Interviewer: What surface does this binder cover?

Designer: A patch of strands, loops and short helical stretches, mixing greasy and charged side chains, on a YopX protein domain-containing protein from Paenibacillus. All structures and binding effects here are computed predictions, not measurements.

Interviewer: The target is: MSVSHDSRKGDKIYVIEGFIAKPYFDEEDNFDIMASTRLDVGDSVEYIDWYDKYVGDNLYKNIQYKHHITGEILGAVETYFVTEEVWNGLLDYFKNSDA

The starting 94-residue minibinder is: HNYPLAHAGSEEGRKDVVREDLSYTEKALRALEKIIREKGASPASRAELERLRRLFESYRRQFEGGASAEEIFYRLEILYLKINDAYLRVKAAQ

Predicted complex (target, then binder):
């Protein structure tokens, strides 16, 4: 149940591991660094699309997303995110395991 | 605590992640230099750019000289935030 497989443009997706967000468009001279921000576990962002990117010989699936509050377009490896369904399932699991 | 490094799965993969981070950081420095040039430079802004550039080159040399991928990754992430802060200050200036 990966974000790249299950998500549609506009879907809310959730951060599962904290990271420093970086701009999506890093290949252009007009690269806008002001999009950088810290995202923490449980933050939600708006899914736009997915894309492949090689880092060395390894192919990574990346998520293009929009920051819900700032509107900035960002990119990060898909493993930082889960779908809303998966996130809600994790919340239910942890609530029930405290009993 | 290096989620991208842990996800890389191998030492070569971790090094590739650092190389990617070096590329992003270099682009951030170029963006900062560009906005300083376009908005007119204060001495403080130019001094900060020079300081950040020297740190970047030092981290690049350390990585190329065999410093651990984890150590360089952390330093680059901090450097990237400092570049971002400098950029935002120049952009906000009137």
């Amino acid at each position: 149940m990966s974000v790249s497989h299950d998500s549609r443009k506009g879907d809310k997706i959730y951060v599962i591991e904290g990271f420093i967000a970086k701009p999506y468009f890093d290949e252009e001279d007009n690269f806008d660094i002001m999009a950088s921000t810290r995202l923490d576990v449980g933050d939600s962002v708006e899914y736009i699309d997915w894309y492949d990117k090689y880092v060395g010989d390894n192919l990574y699936k990346n998520i293009q997303y929009k920051h819900h509050i700032t509107g900035e377009i960002l990119g990060a490896v898909e493993t930082y995110f889960v779908t809303e369904e998966v996130w809600n399932g994790l919340l239910d699991y942890f609530k029930n395991s405290d009993a | 605590h290096n989620y991208p490094l842990a996800h890389a799965g191998s030492e070569e993969g971790r090094k590739d992640v650092v190389r990617e981070d070096l590329s992003y950081t270099e682009k951030a420095l170029r963006a900062l230099e560009k906005i300083i040039r376009e908005k007119g430079a204060s001495p403080a802004s130019r001094a900060e750019l020079e300081r950040l550039r020297r740190l970047f080159e030092s981290y690049r040399r350390q990585f190329e000289g065999g410093a651990s991928a984890e150590e360089i990754f952390y330093r680059l992430e901090i450097l990237y935030l400092k570049i971002n802060d400098a950029y935002l200050r120049v952009k906000a200036a009137q």

Binder Tyr3, in the opening loop, grazes target Tyr80. Would Y3F count as affinity-maturing?

Designer: No, predicted affinity stays flat. Phenylalanine makes the same glancing contact, so the hydroxyl seems dispensable here. The starting design remains our baseline, the best so far.

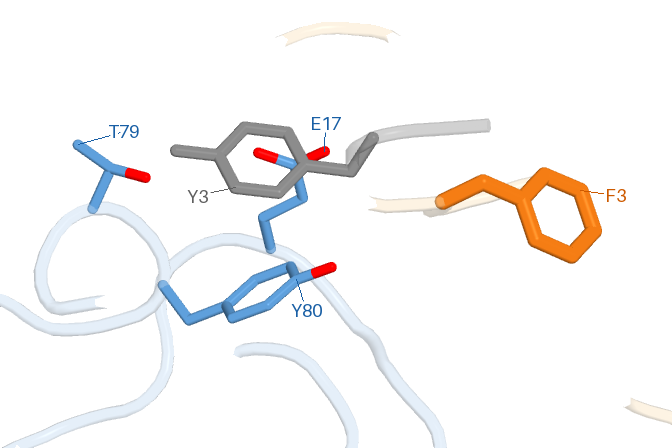
Y3F, with the old side chain gray, the new one orange, and target Glu17, Thr79 and Tyr80 blue. Dashes in these pictures mark polar contacts in a single prediction; a bond that most other predictions lack is treated as absent in the text.

Interviewer: In binder helix 1, Gly13 brushes target Asn58, while Lys27 salt-bridges target Asp26 and hydrogen-bonds to its backbone. What do you anticipate from G13Q with K27I?

Designer: A predicted improvement, and a new baseline. The binder shifts: Gln13 lies against target Tyr60 and hydrogen-bonds to Thr79, while Ile27 only skims target Glu28. Binder Glu12 and Asp16 gain hydrogen bonds too. This network may outweigh the lost salt bridge, though neither substitution is isolated.

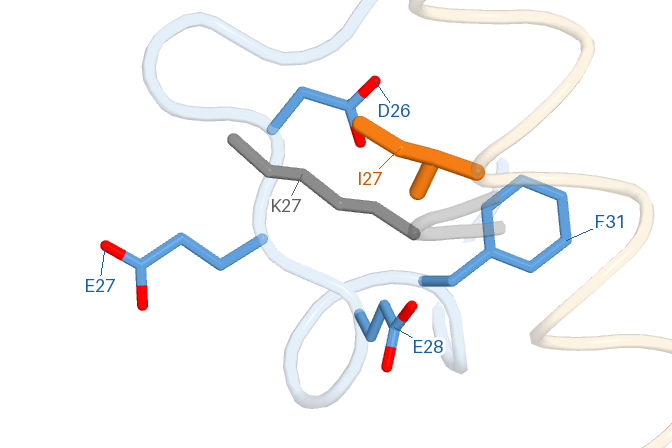
K27I beside target Asp26, Glu28 and Phe31.

Interviewer: Binder Val17 grazes target Tyr80, and Glu77, in helix 3, rests on target Ile20. Tag V17I with E77Q: better, worse or tie?

Designer: Far worse in the prediction, with no reliable placement of the binder. A bulkier side chain or the lost charge could be responsible.

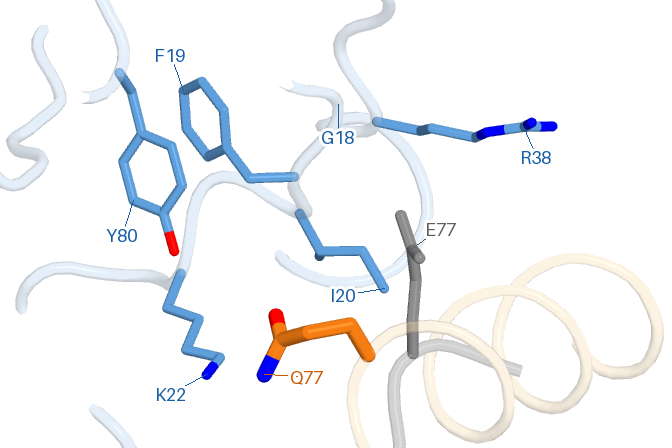
E77Q near target Phe19, Ile20 and Lys22.

Interviewer: Q13G with V17I changes that valine and the glutamine touching target Tyr60 and Thr79. Before I order it, does it hurt binding?

Designer: Yes, predicted binding suffers. Both new residues make only faint contact, and the binder shifts, losing its hydrogen bonds to target Asn58 and Tyr60 despite new contacts from binder Asn2. Glycine may also loosen the helix.

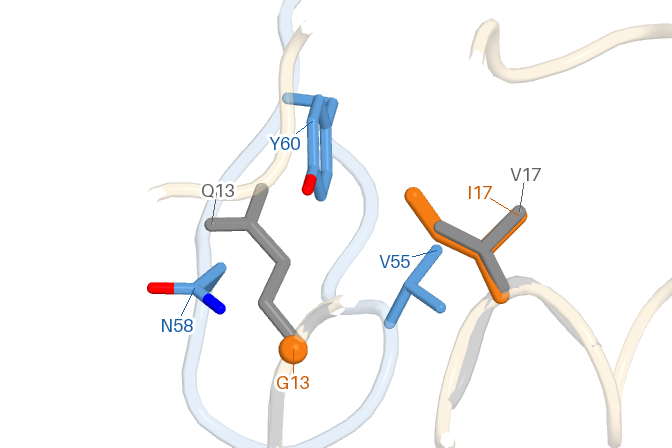
Q13G and V17I near target Val55, Asn58 and Tyr60, with the old binder laid onto the new pose.

Interviewer: Ala31, in binder helix 1, touches target Phe31, while Lys91, in helix 3, has no steady partner. Would A31V with K91I mature affinity?

Designer: No, predicted affinity erodes sharply, and the binding mode becomes uncertain. Both replacements branch close to the backbone, which helices tend to dislike, but that is only a possible cause.

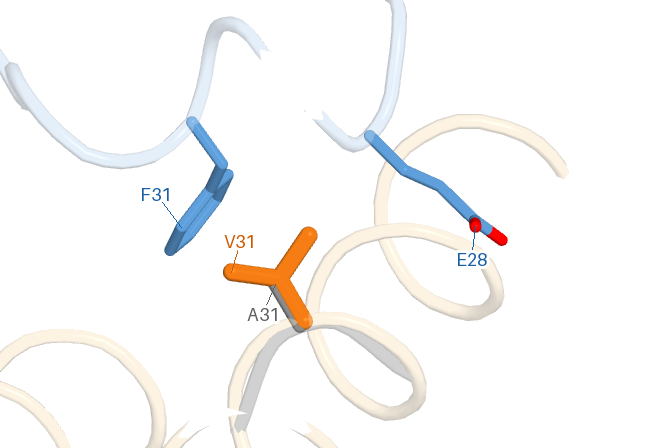
A31V laid onto the earlier pose, near target Glu28 and Phe31.

Interviewer: Binder Glu12, in helix 1, hydrogen-bonds to target Asn58. What would you expect from E12Q?

Designer: A decline in predicted binding, without a dependable pose. In this baseline, the neutral amide may hold Asn58 less well than the carboxylate.

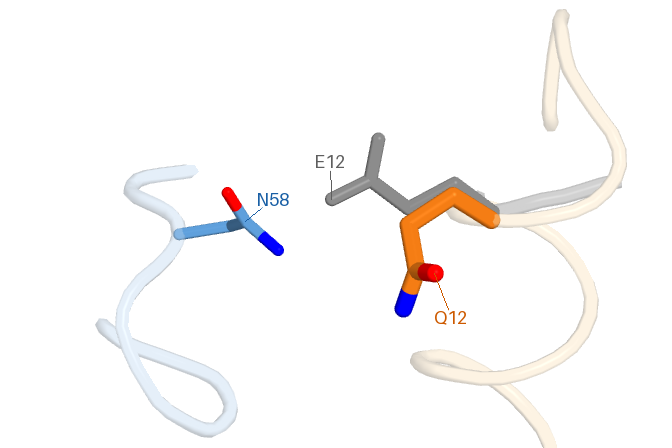
E12Q laid onto the earlier pose, beside target Asn58.

Interviewer: Binder Asp16 touches target Val55 and hydrogen-bonds to Asn58 and Tyr60, and binder Glu77 meets target Ile20. How would you tag D16E with E77M?

Designer: Much worse, as computed, with no trustworthy arrangement. Glutamate's extra length might misalign those hydrogen bonds, and position 77 again loses its charge.

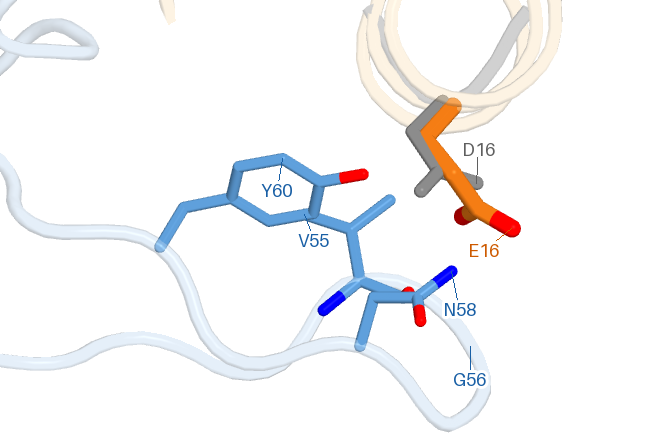
D16E laid onto the earlier pose, near target Val55, Asn58 and Tyr60.

Interviewer: The binder's loop residue Leu5 touches target Thr79, which binder Gln13 also engages. Before I order L5F with Q13G, does it hurt?

Designer: Yes, modelled binding suffers, and the placement is too uncertain to explain why. The baseline still carries just G13Q and K27I.

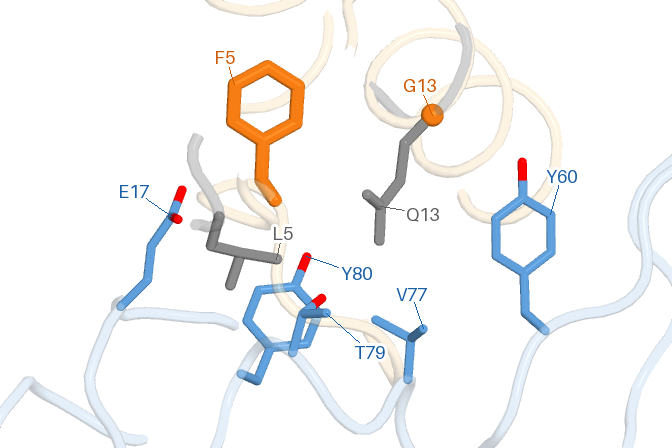
L5F and Q13G laid onto the earlier pose, near target Tyr60, Thr79 and Tyr80.

Interviewer: Binder Tyr80, in helix 3, lies against target Ile20, Lys22 and Phe31. Is Y80Q affinity-maturing alongside D16H, which replaces the aspartate bonded to target Asn58 and Tyr60?

Designer: No, expected affinity falls steeply, and no clear pose emerges. Removing a broad ring and a hydrogen-bonding carboxylate plausibly weakens both helices' contacts.

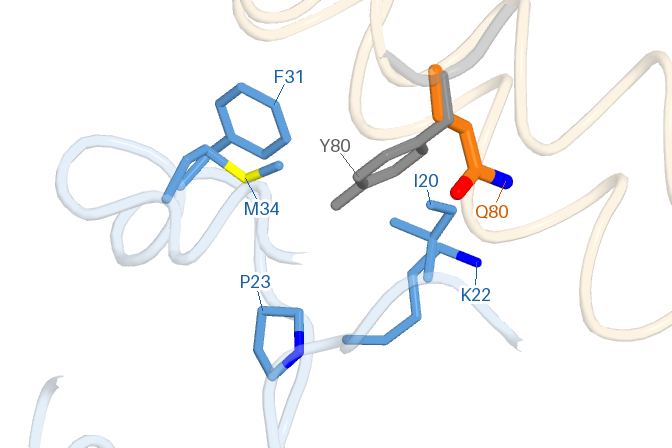
Y80Q laid onto the earlier pose, near target Ile20, Lys22 and Phe31.

Interviewer: Binder Ala31 and Tyr80 both touch target Phe31. What do you anticipate from A31L with Y80M?

Designer: A large predicted decline, leaving the docking unresolved. Flexible methionine may replace a flat ring poorly, or leucine may fit badly beside target Phe31.

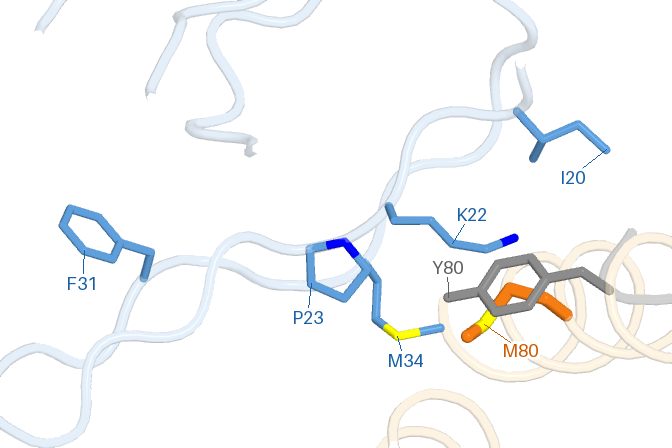
Y80M near target Ile20, Lys22 and Phe31.

Interviewer: E12Q with A31Q changes the binder's contacts to target Asn58 and Phe31, respectively. Better, worse or tie?

Designer: Better, by prediction, so both join the baseline. Gln12 has no steady contact, but in a shifted pose Gln31 nestles against target Phe31 and Ile33 and hydrogen-bonds to their backbone. Since E12Q alone is worse, the gain probably comes from Gln31, whose amide can reach exposed backbone.

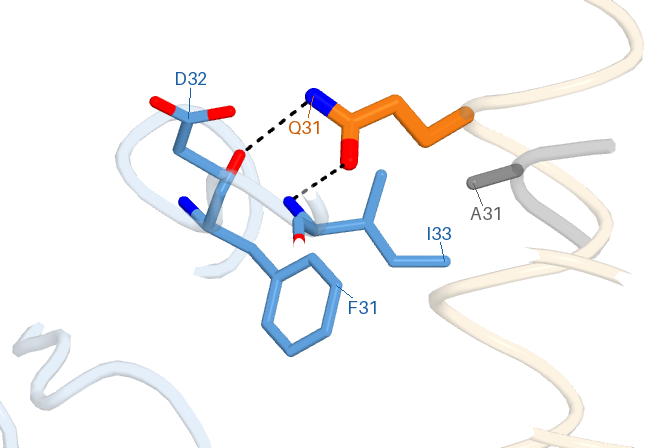
A31Q beside target Phe31, Asp32 and Ile33.

Interviewer: Binder Tyr3 now touches target Val55, Tyr60 and Val77 and hydrogen-bonds to Asn62. Binder Pro4 rests on target Tyr80. Before I order Y3F with P4L, does it hurt?

Designer: No, it helps predicted binding greatly, and both carry forward. The pose shifts: binder Asn2 and Phe3 make backbone hydrogen bonds to target Glu17, and binder Ala6 meets target Ile16. Leu4 has no lasting partner. Losing proline may free the loop, but Y3F's earlier tie involves a different baseline, so either could contribute.

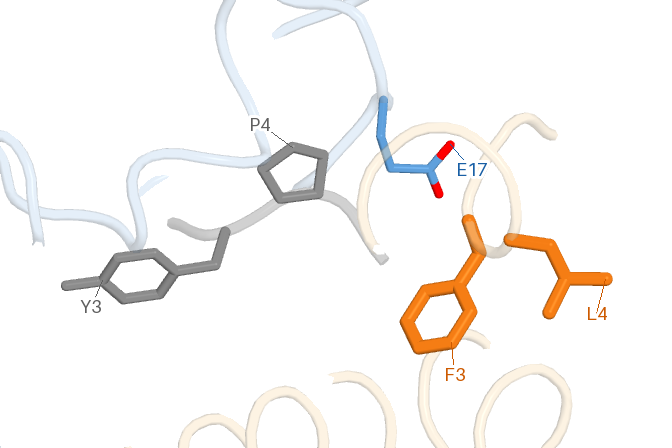
Y3F and P4L near target Glu17, with the old binder laid onto the new pose.

Interviewer: Binder Tyr24, in helix 1, covers target Lys22, Phe25 and Phe31 and hydrogen-bonds to Lys53. Binder Tyr87, in helix 3, covers target Ile33 and Met34. Would Y24D with Y87I mature affinity?

Designer: No, computed affinity erodes badly, with no convincing pose. Losing both rings probably strips away much nonpolar packing, though their shares are unknown.

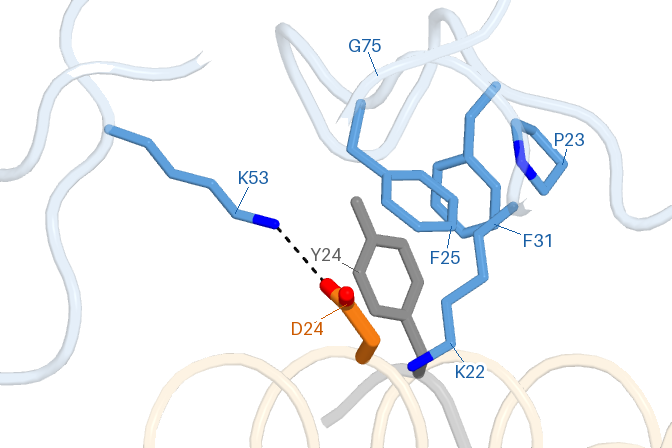
Y24D near target Lys22, Phe25, Phe31 and Lys53.

Interviewer: Binder Tyr74, in helix 3, leans on target Glu17 and hydrogen-bonds to it. What would Y74S do?

Designer: I expect binding to decline. Serine seems too short to keep that contact. Binder Asn2 also loses its bonds to target Ile16 and Glu17, suggesting that the tyrosine helps organize this corner.

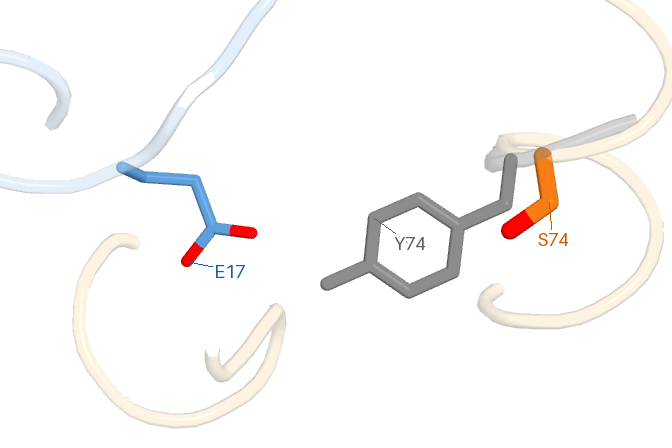
Y74S beside target Glu17.

Interviewer: Binder Gln12 skims target Asn58 and Tyr60, while binder Tyr24 spans target Lys22, Phe25, Phe31 and Lys53. Your tag for Q12H with Y24W?

Designer: Worse, as modelled. His12 stays peripheral. Trp24 touches target Lys22, Pro23, Asp26 and Phe31, but gives up Phe25 and the Lys53 hydrogen bond, so tyrosine's size and hydroxyl may suit this site better.

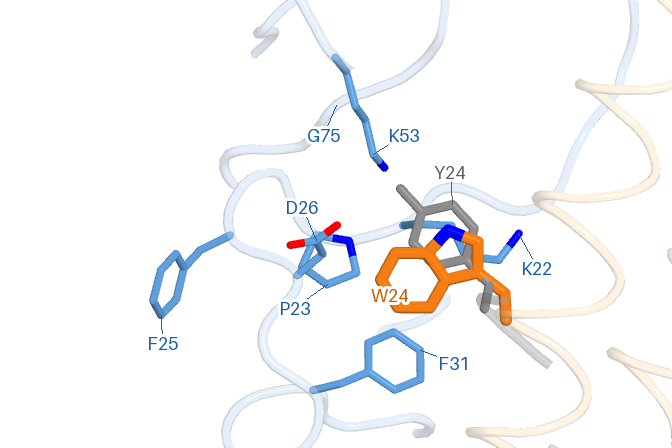
Y24W near target Lys22, Phe25, Asp26, Phe31 and Lys53.

Interviewer: Binder Asn84, in helix 3, touches target Ile33 and hydrogen-bonds to its backbone. Binder Gln13 still engages target Tyr60 and Thr79. Before I order Q13A with N84M, does it hurt?

Designer: No, it is predicted to be essentially neutral, so the baseline stands. Ala13 scarcely reaches target Thr79, while Met84 contacts target Ile33 and Ser36. A loss and a gain may cancel, or both may matter little.

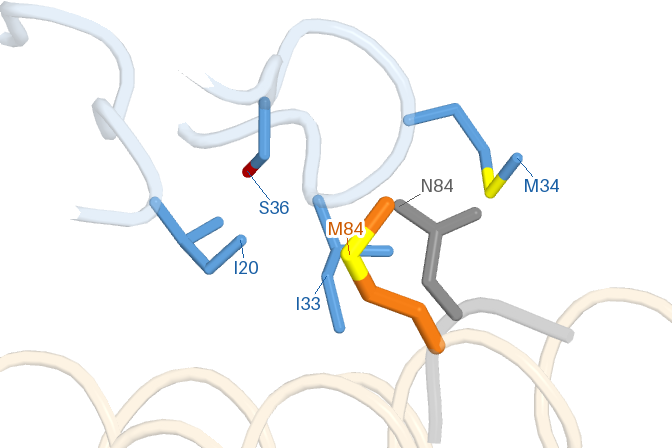
N84M near target Ile33, Met34 and Ser36.

Interviewer: Would N84L, replacing that asparagine against target Ile33, mature affinity?

Designer: Yes, predicted affinity matures, and the substitution is kept. Leu84 stays against target Ile33 without the hydrogen bond, and binder Lys91 gains contact with target Met34. A nonpolar side chain probably suits this greasy patch.

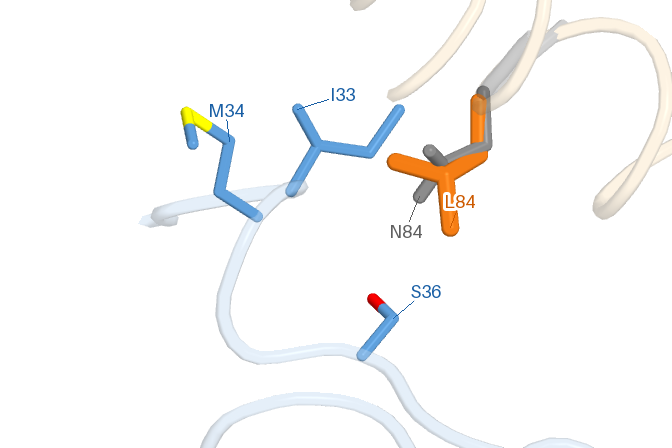
N84L near target Ile33, Met34 and Ser36.

Interviewer: Which candidate is best overall?

Designer: That one, carrying Y3F, P4L, E12Q, G13Q, K27I, A31Q and N84L. It is predicted to bind far better than the start, with a confidently modelled interface. Its sequence is: HNFLLAHAGSEQQRKDVVREDLSYTEIALRQLEKIIREKGASPASRAELERLRRLFESYRRQFEGGASAEEIFYRLEILYLKILDAYLRVKAAQ

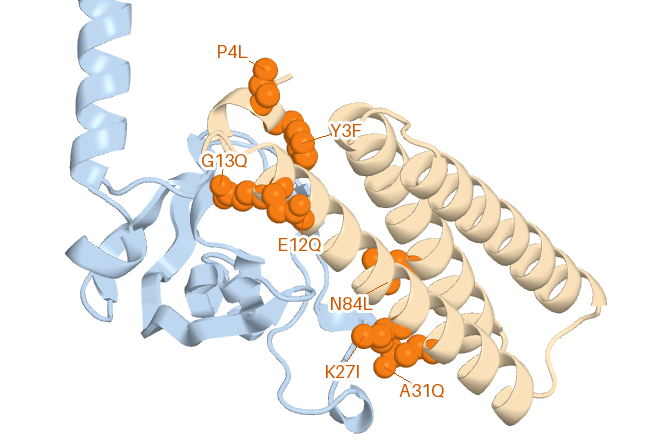
The final complex, with the target pale blue, the binder pale orange, and side chains that differ from the start as orange spheres.

Interviewer: What does this target want from a binder?

Designer: The predictions favor an aromatic center: binder Tyr24 and Tyr80 against target Lys22 and Phe31, with Gln31 reaching the nearby target backbone. Beside it, the binder's Leu84, Tyr87 and Leu88 supply nonpolar cover for target Ile33 and Met34.

Around that center they favor polar partners. Binder Gln13 and Asp16 engage the target's Asn58, Tyr60 and Thr79 region, while binder Glu20, Asp21 and Glu77 offer negative charge to target Lys53 and Lys22. Binder Tyr74 and the opening loop's backbone hold target Glu17.

They argue against shrinking Tyr74 to serine. They also disfavor glycine at binder position 13 and replacing binder Asp16, Tyr24, Glu77 or Tyr80, although those warnings come from paired substitutions and are less certain for any one position.